Engineer: The target is HigA, the bacterial antitoxin to HigB, and the starting design is an 83-residue minibinder.

Target: MHMHNPAHPGEILAGWLADLGTSITAFAAHIGLSRVLVSRILHAKAGITADTDLRLSDALGTTPGYWLRIQGQYDLWQASQNDRPVIERLAA

Binder: SAEEQRKVESAAKPIVQFFYVIMQEEGISLEEALRRVEEILENPELARELASKLKQERLSLSIRKRALELAIEQLKEQIRLAQ

Co-folded model of the target and the binder:
Amino acid sequence: MHMHNPAHPGEILAGWLADLGTSITAFAAHIGLSRVLVSRILHAKAGITADTDLRLSDALGTTPGYWLRIQGQYDLWQASQNDRPVIERLAA
Amino acid sequence: SAEEQRKVESAAKPIVQFFYVIMQEEGISLEEALRRVEEILENPELARELASKLKQERLSLSIRKRALELAIEQLKEQIRLAQ
């Protein structure tokens, strides 16, 4: 079952960073990513890759894949809102 | 207030997302996830544990309780939409 209208993982992460009281610049430096990339993630302009998920896991204590699963729910919902041709189930 | 309502809405989103991740990791149903959030609402120790996991300790207890109530509403809506 897929979540209807899920938030982008960057929105969730932004809330975590606000509650931790860390700046984008300091957080990006801490996890070894550019500030530009982290800002794009936080503003829903870039997705969370597996590499980013693992860096967040190390820094925030989430299980590996936590952020990827959120990204996947978001991507699935976005794709489900687009038209696609009828694709028949493959016959046995 | 409007500011408090925005904080409640912002805090509910990670709660709902956390339980969707748990559903995937543990293979539980959406109805079971809902029951767990309802239990957390009624148990202050469980609510503190969740707030710690979601980095929400800086929110007031009132806002955290309202966020749990809103998360319950949103999970119920997800169940309805899945029908």
């Amino acid at each position: 079952m897929h979540m209807h209208n899920p938030a982008h993982p960057g929105e969730i992460l932004a809330g975590w960073l606000a509650d931790l009281g860390t700046s984008i610049t300091a957080f990006a430096a801490h996890i070894g990513l550019s500030r530009v990339l982290v800002s794009r993630i936080l503003h829903a302009k870039a997705g969370i890759t597996a590499d980013t998920d693992l860096r967040l896991s190390d820094a925030l204590g989430t299980t590996p894949g936590y952020w990827l699963r959120i990204q996947g729910q978001y991507d699935l919902w976005q794709a489900s809102q687009n038209d696609r041709p009828v694709i028949e189930r493959l016959a046995a | 207030s409007a500011e408090e309502q925005r904080k409640v809405e912002s805090a509910a989103k990670p709660i709902v997302q956390f339980f969707y991740v748990i559903m995937q990791e543990e293979g539980i149903s959406l109805e079971e996830a809902l029951r767990r959030v309802e239990e957390i609402l009624e148990n202050p120790e469980l609510a503190r544990e969740l707030a710690s996991k979601l980095k929400q300790e800086r929110l007031s207890l009132s806002i955290r309780k309202r966020a749990l109530e809103l998360a319950i509403e949103q999970l119920k809506e997800q169940i309805r939409l899945a029908q």

Where is the site?

Analyst: It spans the target's N-terminal loop, Met1 to Ala7, and helical residues including Ile12, Asp19, Tyr66 and Arg69. All structures and binding effects here are computed, not measured.

Engineer: True or false: mutating the binder's lysine 13 to asparagine, glutamine 17 to leucine and glutamine 78 to tryptophan strengthens binding.

Analyst: False; predicted binding gets far weaker, with no reliable pose. The starting side chains supply a salt bridge to target Glu11, packing against Ile12 and a hydrogen bond to His4's backbone, respectively.

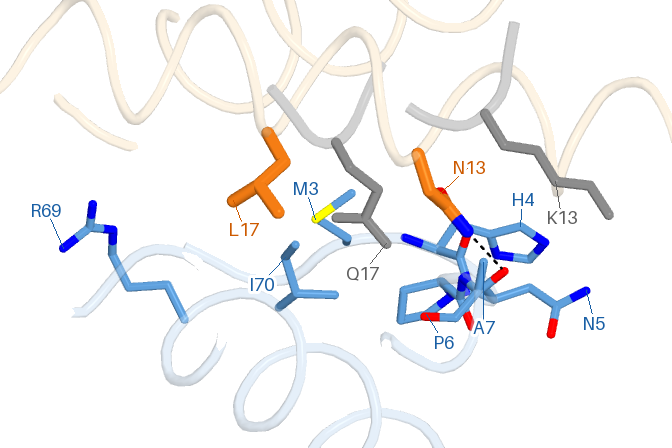
Leu17 and Asn13 near target Met3 to Ala7, with old side chains gray, new ones orange and target residues blue. Only one of the repeated predictions is pictured each time, with dashes for its possible hydrogen bonds; the description keeps to bonds found in a majority of the models.

Engineer: What happens to affinity with leucine 30 to valine, lysine 53 to valine and leucine 81 to histidine?

Analyst: Predicted affinity falls, and the pose is uncertain. The two leucines originally rest against target Met1 and His4, so lost packing may contribute.

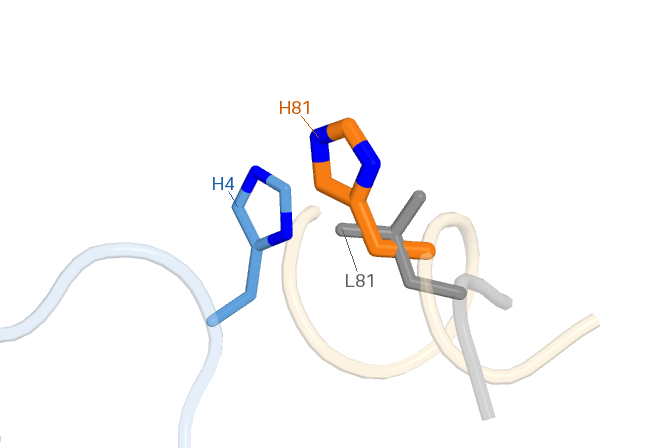
Leucine 81 to histidine beside target His4.

Engineer: Is complex formation favoured by lysine 13 to methionine, phenylalanine 18 to leucine, tyrosine 20 to valine and arginine 58 to phenylalanine?

Analyst: Strongly disfavoured in the prediction, with no trustworthy pose. The variant removes aromatic rings lying against target Tyr66 and Met3, plus two charged contact residues.

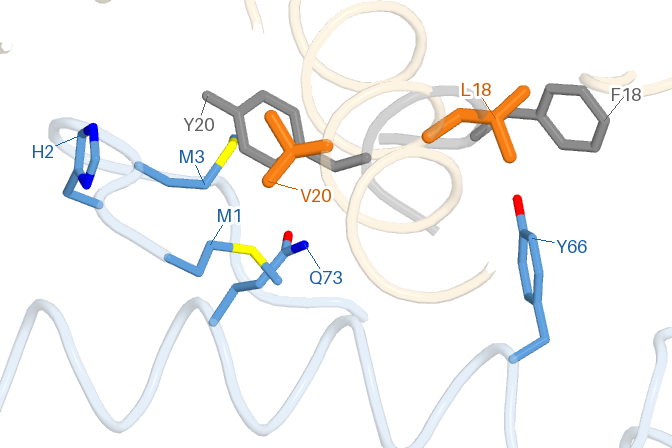
Tyrosine 20 to valine and phenylalanine 18 to leucine near target Met3 and Tyr66.

Engineer: Do phenylalanine 18 to tyrosine, lysine 53 to arginine and leucine 81 to isoleucine weaken the interaction?

Analyst: Yes, it is predicted to weaken. These conservative changes affect residues facing target Tyr66, Trp16 and His4, but no dependable pose explains the loss.

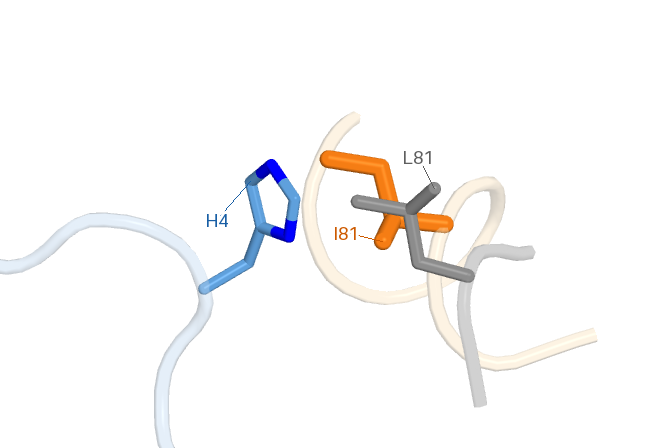
Leucine 81 to isoleucine beside target His4.

Engineer: Following lysine 55 to glycine, glutamate 57 to serine and glutamine 78 to glutamate, how does the binder compare?

Analyst: It is predicted to bind far better and becomes the incumbent. In helix 4, Glu78 keeps the hydrogen bond to target His4's backbone and adds one to its side chain. In the loop, Gly55 gives up packing against Trp16 and Leu20, while Ser57's backbone bonds to Asp19. Glycine's flexibility may help the loop settle, though the credit cannot be divided. Target Glu11 also trades its salt bridge with binder Lys13 for a hydrogen bond with Ser10.

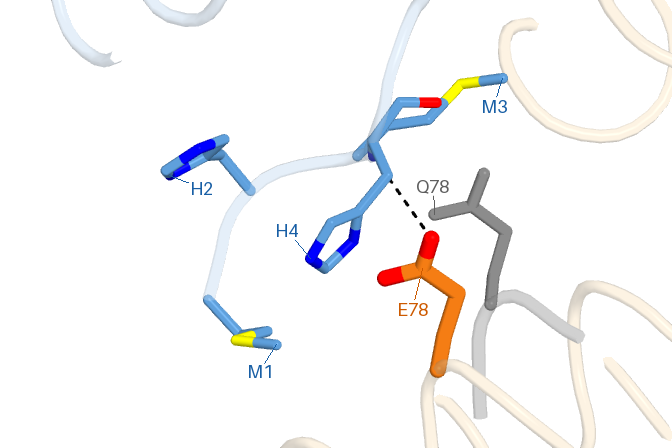
Glutamine 78 to glutamate beside target Met1 to His4.

Engineer: Rate leucine 61 to proline as positive, negative or null for affinity.

Analyst: Null, most likely, by prediction, so the incumbent stays. Neither side chain at this helix 4 position steadily touches the target.

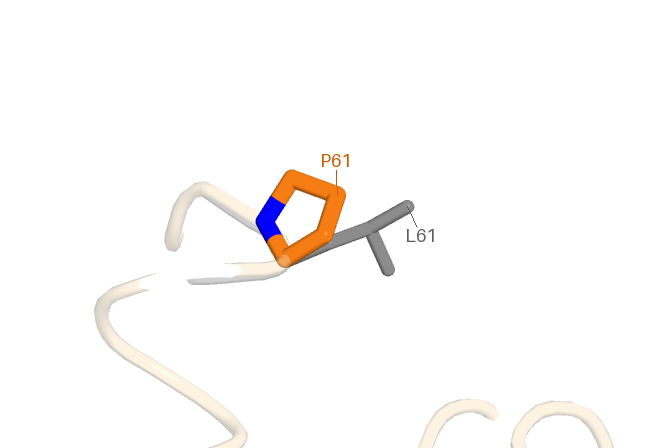
Leucine 61 to proline, with no target residue close enough to draw.

Engineer: True or false: leucine 54 to valine strengthens binding.

Analyst: True, predicted binding improves greatly, giving a new incumbent. In helix 3, leucine grazes target Ile12, Trp16 and Tyr66, and valine only Ile12 and Trp16. Meanwhile, binder Gln17 gains packing and a hydrogen bond with target Gln73. The smaller side chain may let helix 1 seat better, although its own contacts hardly explain the gain.

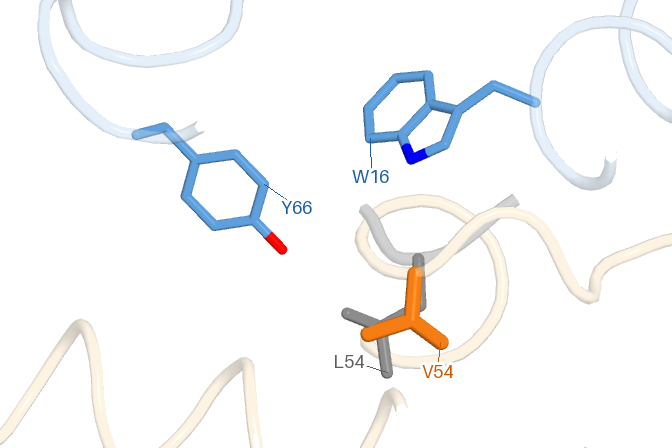
Leucine 54 to valine near target Trp16 and Tyr66.

Engineer: What happens with lysine 13 to arginine, glutamate 25 to asparagine, leucine 30 to methionine and glutamine 56 to glutamate?

Analyst: Predicted affinity falls. Arg13 adds a bond to target Pro6's backbone, but neutral Asn25 reduces a salt bridge with Arg69 to a hydrogen bond, and binder Glu78 loses His4. Those losses may outweigh the gain.

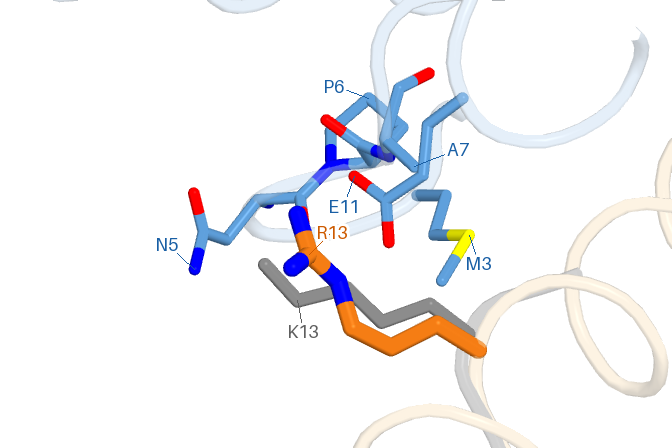
Lysine 13 to arginine near target Asn5, Pro6 and Ala7.

Engineer: Is the complex favoured by valine 16 to isoleucine, lysine 53 to arginine and arginine 58 to proline?

Analyst: Heavily disfavoured, as modelled. Ile16 still meets target Met3, and Arg53's backbone bonds to Trp16, but the loop loses Arg58's bonds to Ala18 and Asp19. Proline has no backbone NH to donate, which may contribute.

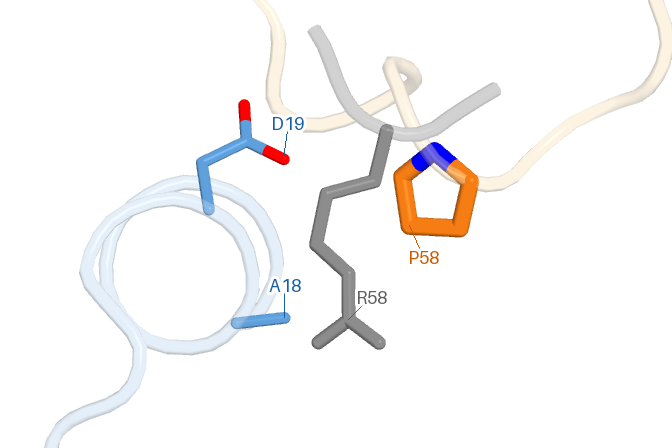
Arginine 58 to proline near target Ala18 and Asp19.

Engineer: Do serine 10 to histidine, alanine 51 to arginine, arginine 58 to histidine and glutamine 74 to serine weaken the interaction?

Analyst: Yes, the prediction is weaker. His58 bonds to target Asp19, but His10 loses serine's bond to Glu11, and binder Gln17 loses contacts with Gln73. Positions 51 and 74 offer little contact either way.

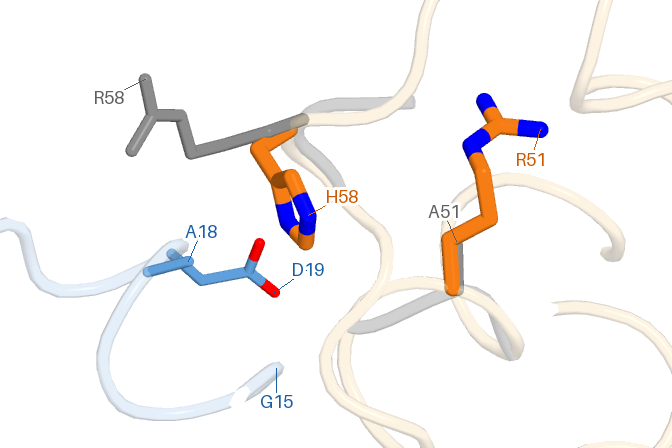
Arginine 58 to histidine and alanine 51 to arginine near target Gly15, Ala18 and Asp19.

Engineer: How does the binder compare following lysine 13 to proline, lysine 53 to leucine and glycine 55 to leucine?

Analyst: It is predicted to bind far worse, with no credible pose. Proline cannot reproduce lysine's bond to target Asn5's backbone and may distort helix 1, while Leu55 may crowd Gly15 and Trp16.

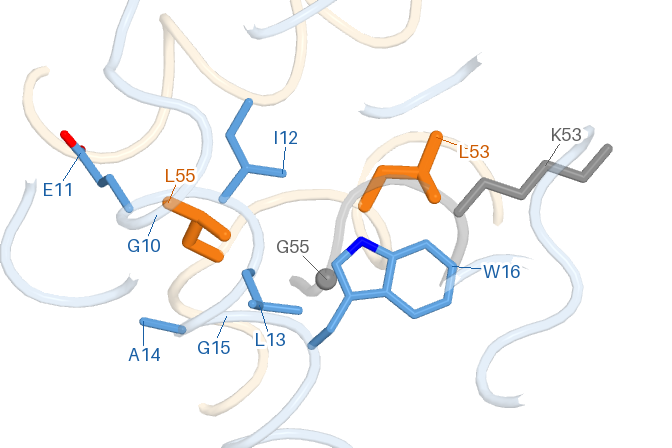
Glycine 55 to leucine and lysine 53 to leucine, overlaid on the earlier pose near target Gly15 and Trp16.

Engineer: Rate proline 14 to alanine, glutamine 24 to glutamate, glutamate 25 to aspartate and glutamine 56 to isoleucine.

Analyst: Positive, most likely; the predicted gain makes this the incumbent. Glu24 turns packing against target Arg69 into a salt bridge, and Asp25 keeps the existing one. Ala14 still meets Ile12, and Ile56 retains the backbone bond to Asp19. The added charge and alanine's helix preference could both help.

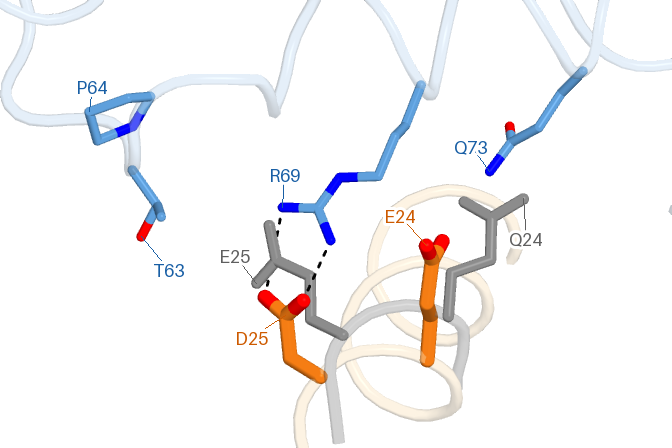
Glutamate 25 to aspartate and glutamine 24 to glutamate near target Arg69.

Engineer: True or false: glutamate 24 to aspartate strengthens binding.

Analyst: False; predicted binding is essentially unchanged, and Glu24 stays. The shorter acid only brushes target Arg69, so that salt bridge seems dispensable, perhaps because binder Asp25 remains.

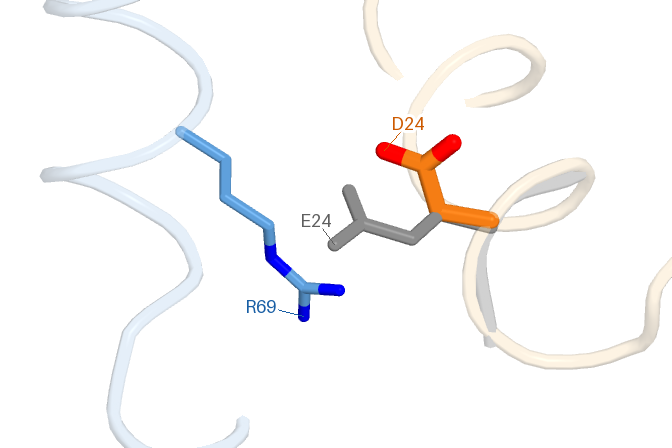
Glutamate 24 to aspartate beside target Arg69.

Engineer: What happens with valine 16 to serine, glutamine 17 to glutamate and isoleucine 56 to arginine?

Analyst: Predicted affinity falls. Ser16 loses most contact with target Met3, and Glu17 loses the bonds to Ala7's backbone and Gln73, plausibly because a carboxylate cannot donate as an amide does. Arg56 trades Asp19 for Ile12's backbone.

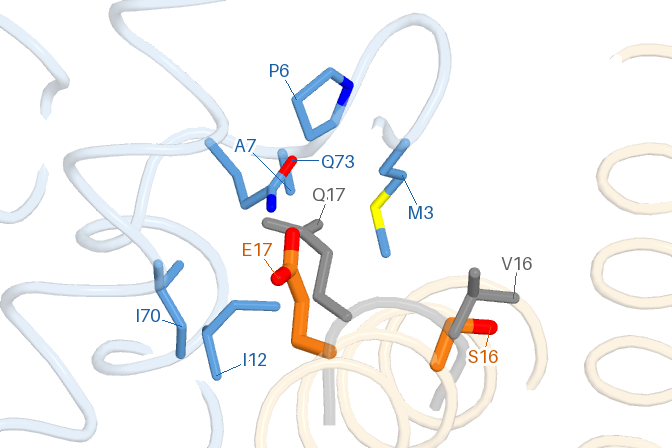
Glutamine 17 to glutamate and valine 16 to serine near target Met3, Ala7 and Gln73.

Engineer: Is the complex favoured by glutamine 17 to methionine, glutamate 24 to aspartate and lysine 53 to arginine?

Analyst: Sharply disfavoured, by prediction. Met17 packs against target Met3, Ile12, Ile70 and Gln73 but loses glutamine's hydrogen bonds. That is a plausible cause, since Asp24 bridges to Arg69 here and is tolerated alone. Arg53, skimming Trp16, cannot be excluded.

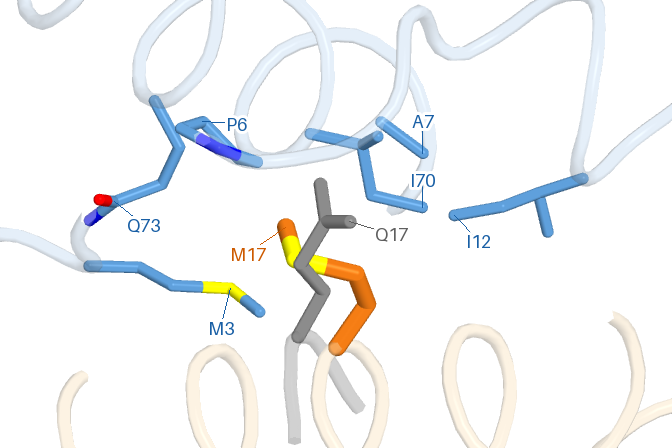
Glutamine 17 to methionine among target Met3, Ala7, Ile12 and Gln73.

Engineer: Do glycine 55 to isoleucine, isoleucine 56 to proline and arginine 58 to serine weaken the interaction?

Analyst: Yes, greatly, in the prediction. Pro56 loses the backbone bond to target Asp19, and Ser58 loses packing against Ala18. Although Ser57 gains a bond to Asp19, Ile55 and Pro56 may restrict the loop's shape.

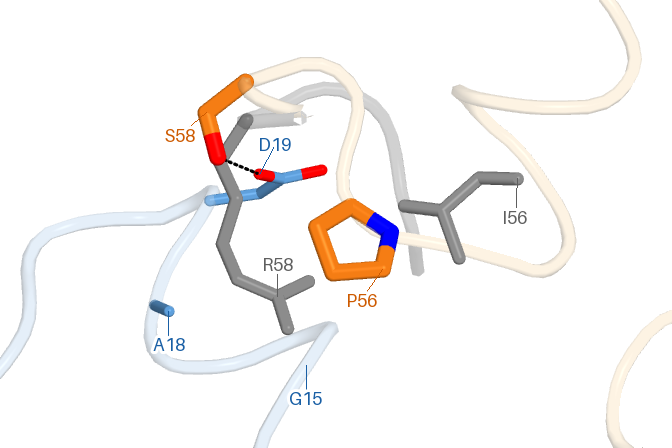
Arginine 58 to serine and isoleucine 56 to proline near target Gly15, Ala18 and Asp19.

Engineer: Which design is best overall?

Analyst: The incumbent carrying Ala14, Glu24, Asp25, Val54, Gly55, Ile56, Ser57 and Glu78, predicted to bind far better than the start, with a confidently modelled interface.

Final sequence: SAEEQRKVESAAKAIVQFFYVIMEDEGISLEEALRRVEEILENPELARELASKVGISRLSLSIRKRALELAIEQLKEEIRLAQ

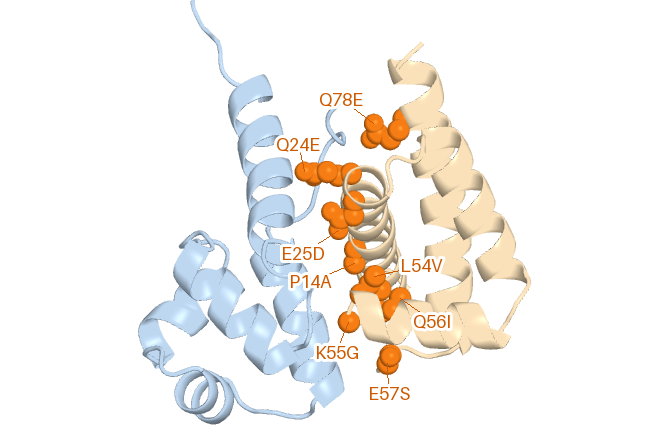
The final complex, with target pale blue, binder pale orange and changed side chains as orange spheres.

Engineer: What does this target want from a binder?

Analyst: In helix 1, the predictions favour Gln17's amide between target Ala7 and Gln73, Ser10 and Lys13 bonding to Glu11 and Asn5, and acids at 24 and 25 facing Arg69. Hydrophobic binder residues at 14, 16, 18, 20 and 21 cover target Met3, Ile12 and Tyr66, while Glu78 and Leu81 hold His4.

They also favour valine over leucine at binder position 54, the only gain traced to a single mutation, followed by Gly55 and a loop whose backbone at 56 to 58 bonds to target Asp19. They argue against replacing Gln17 or Arg58, adding bulk at 55, or putting proline at 13, 56 or 58, though each of those warnings rests on variants with several mutations.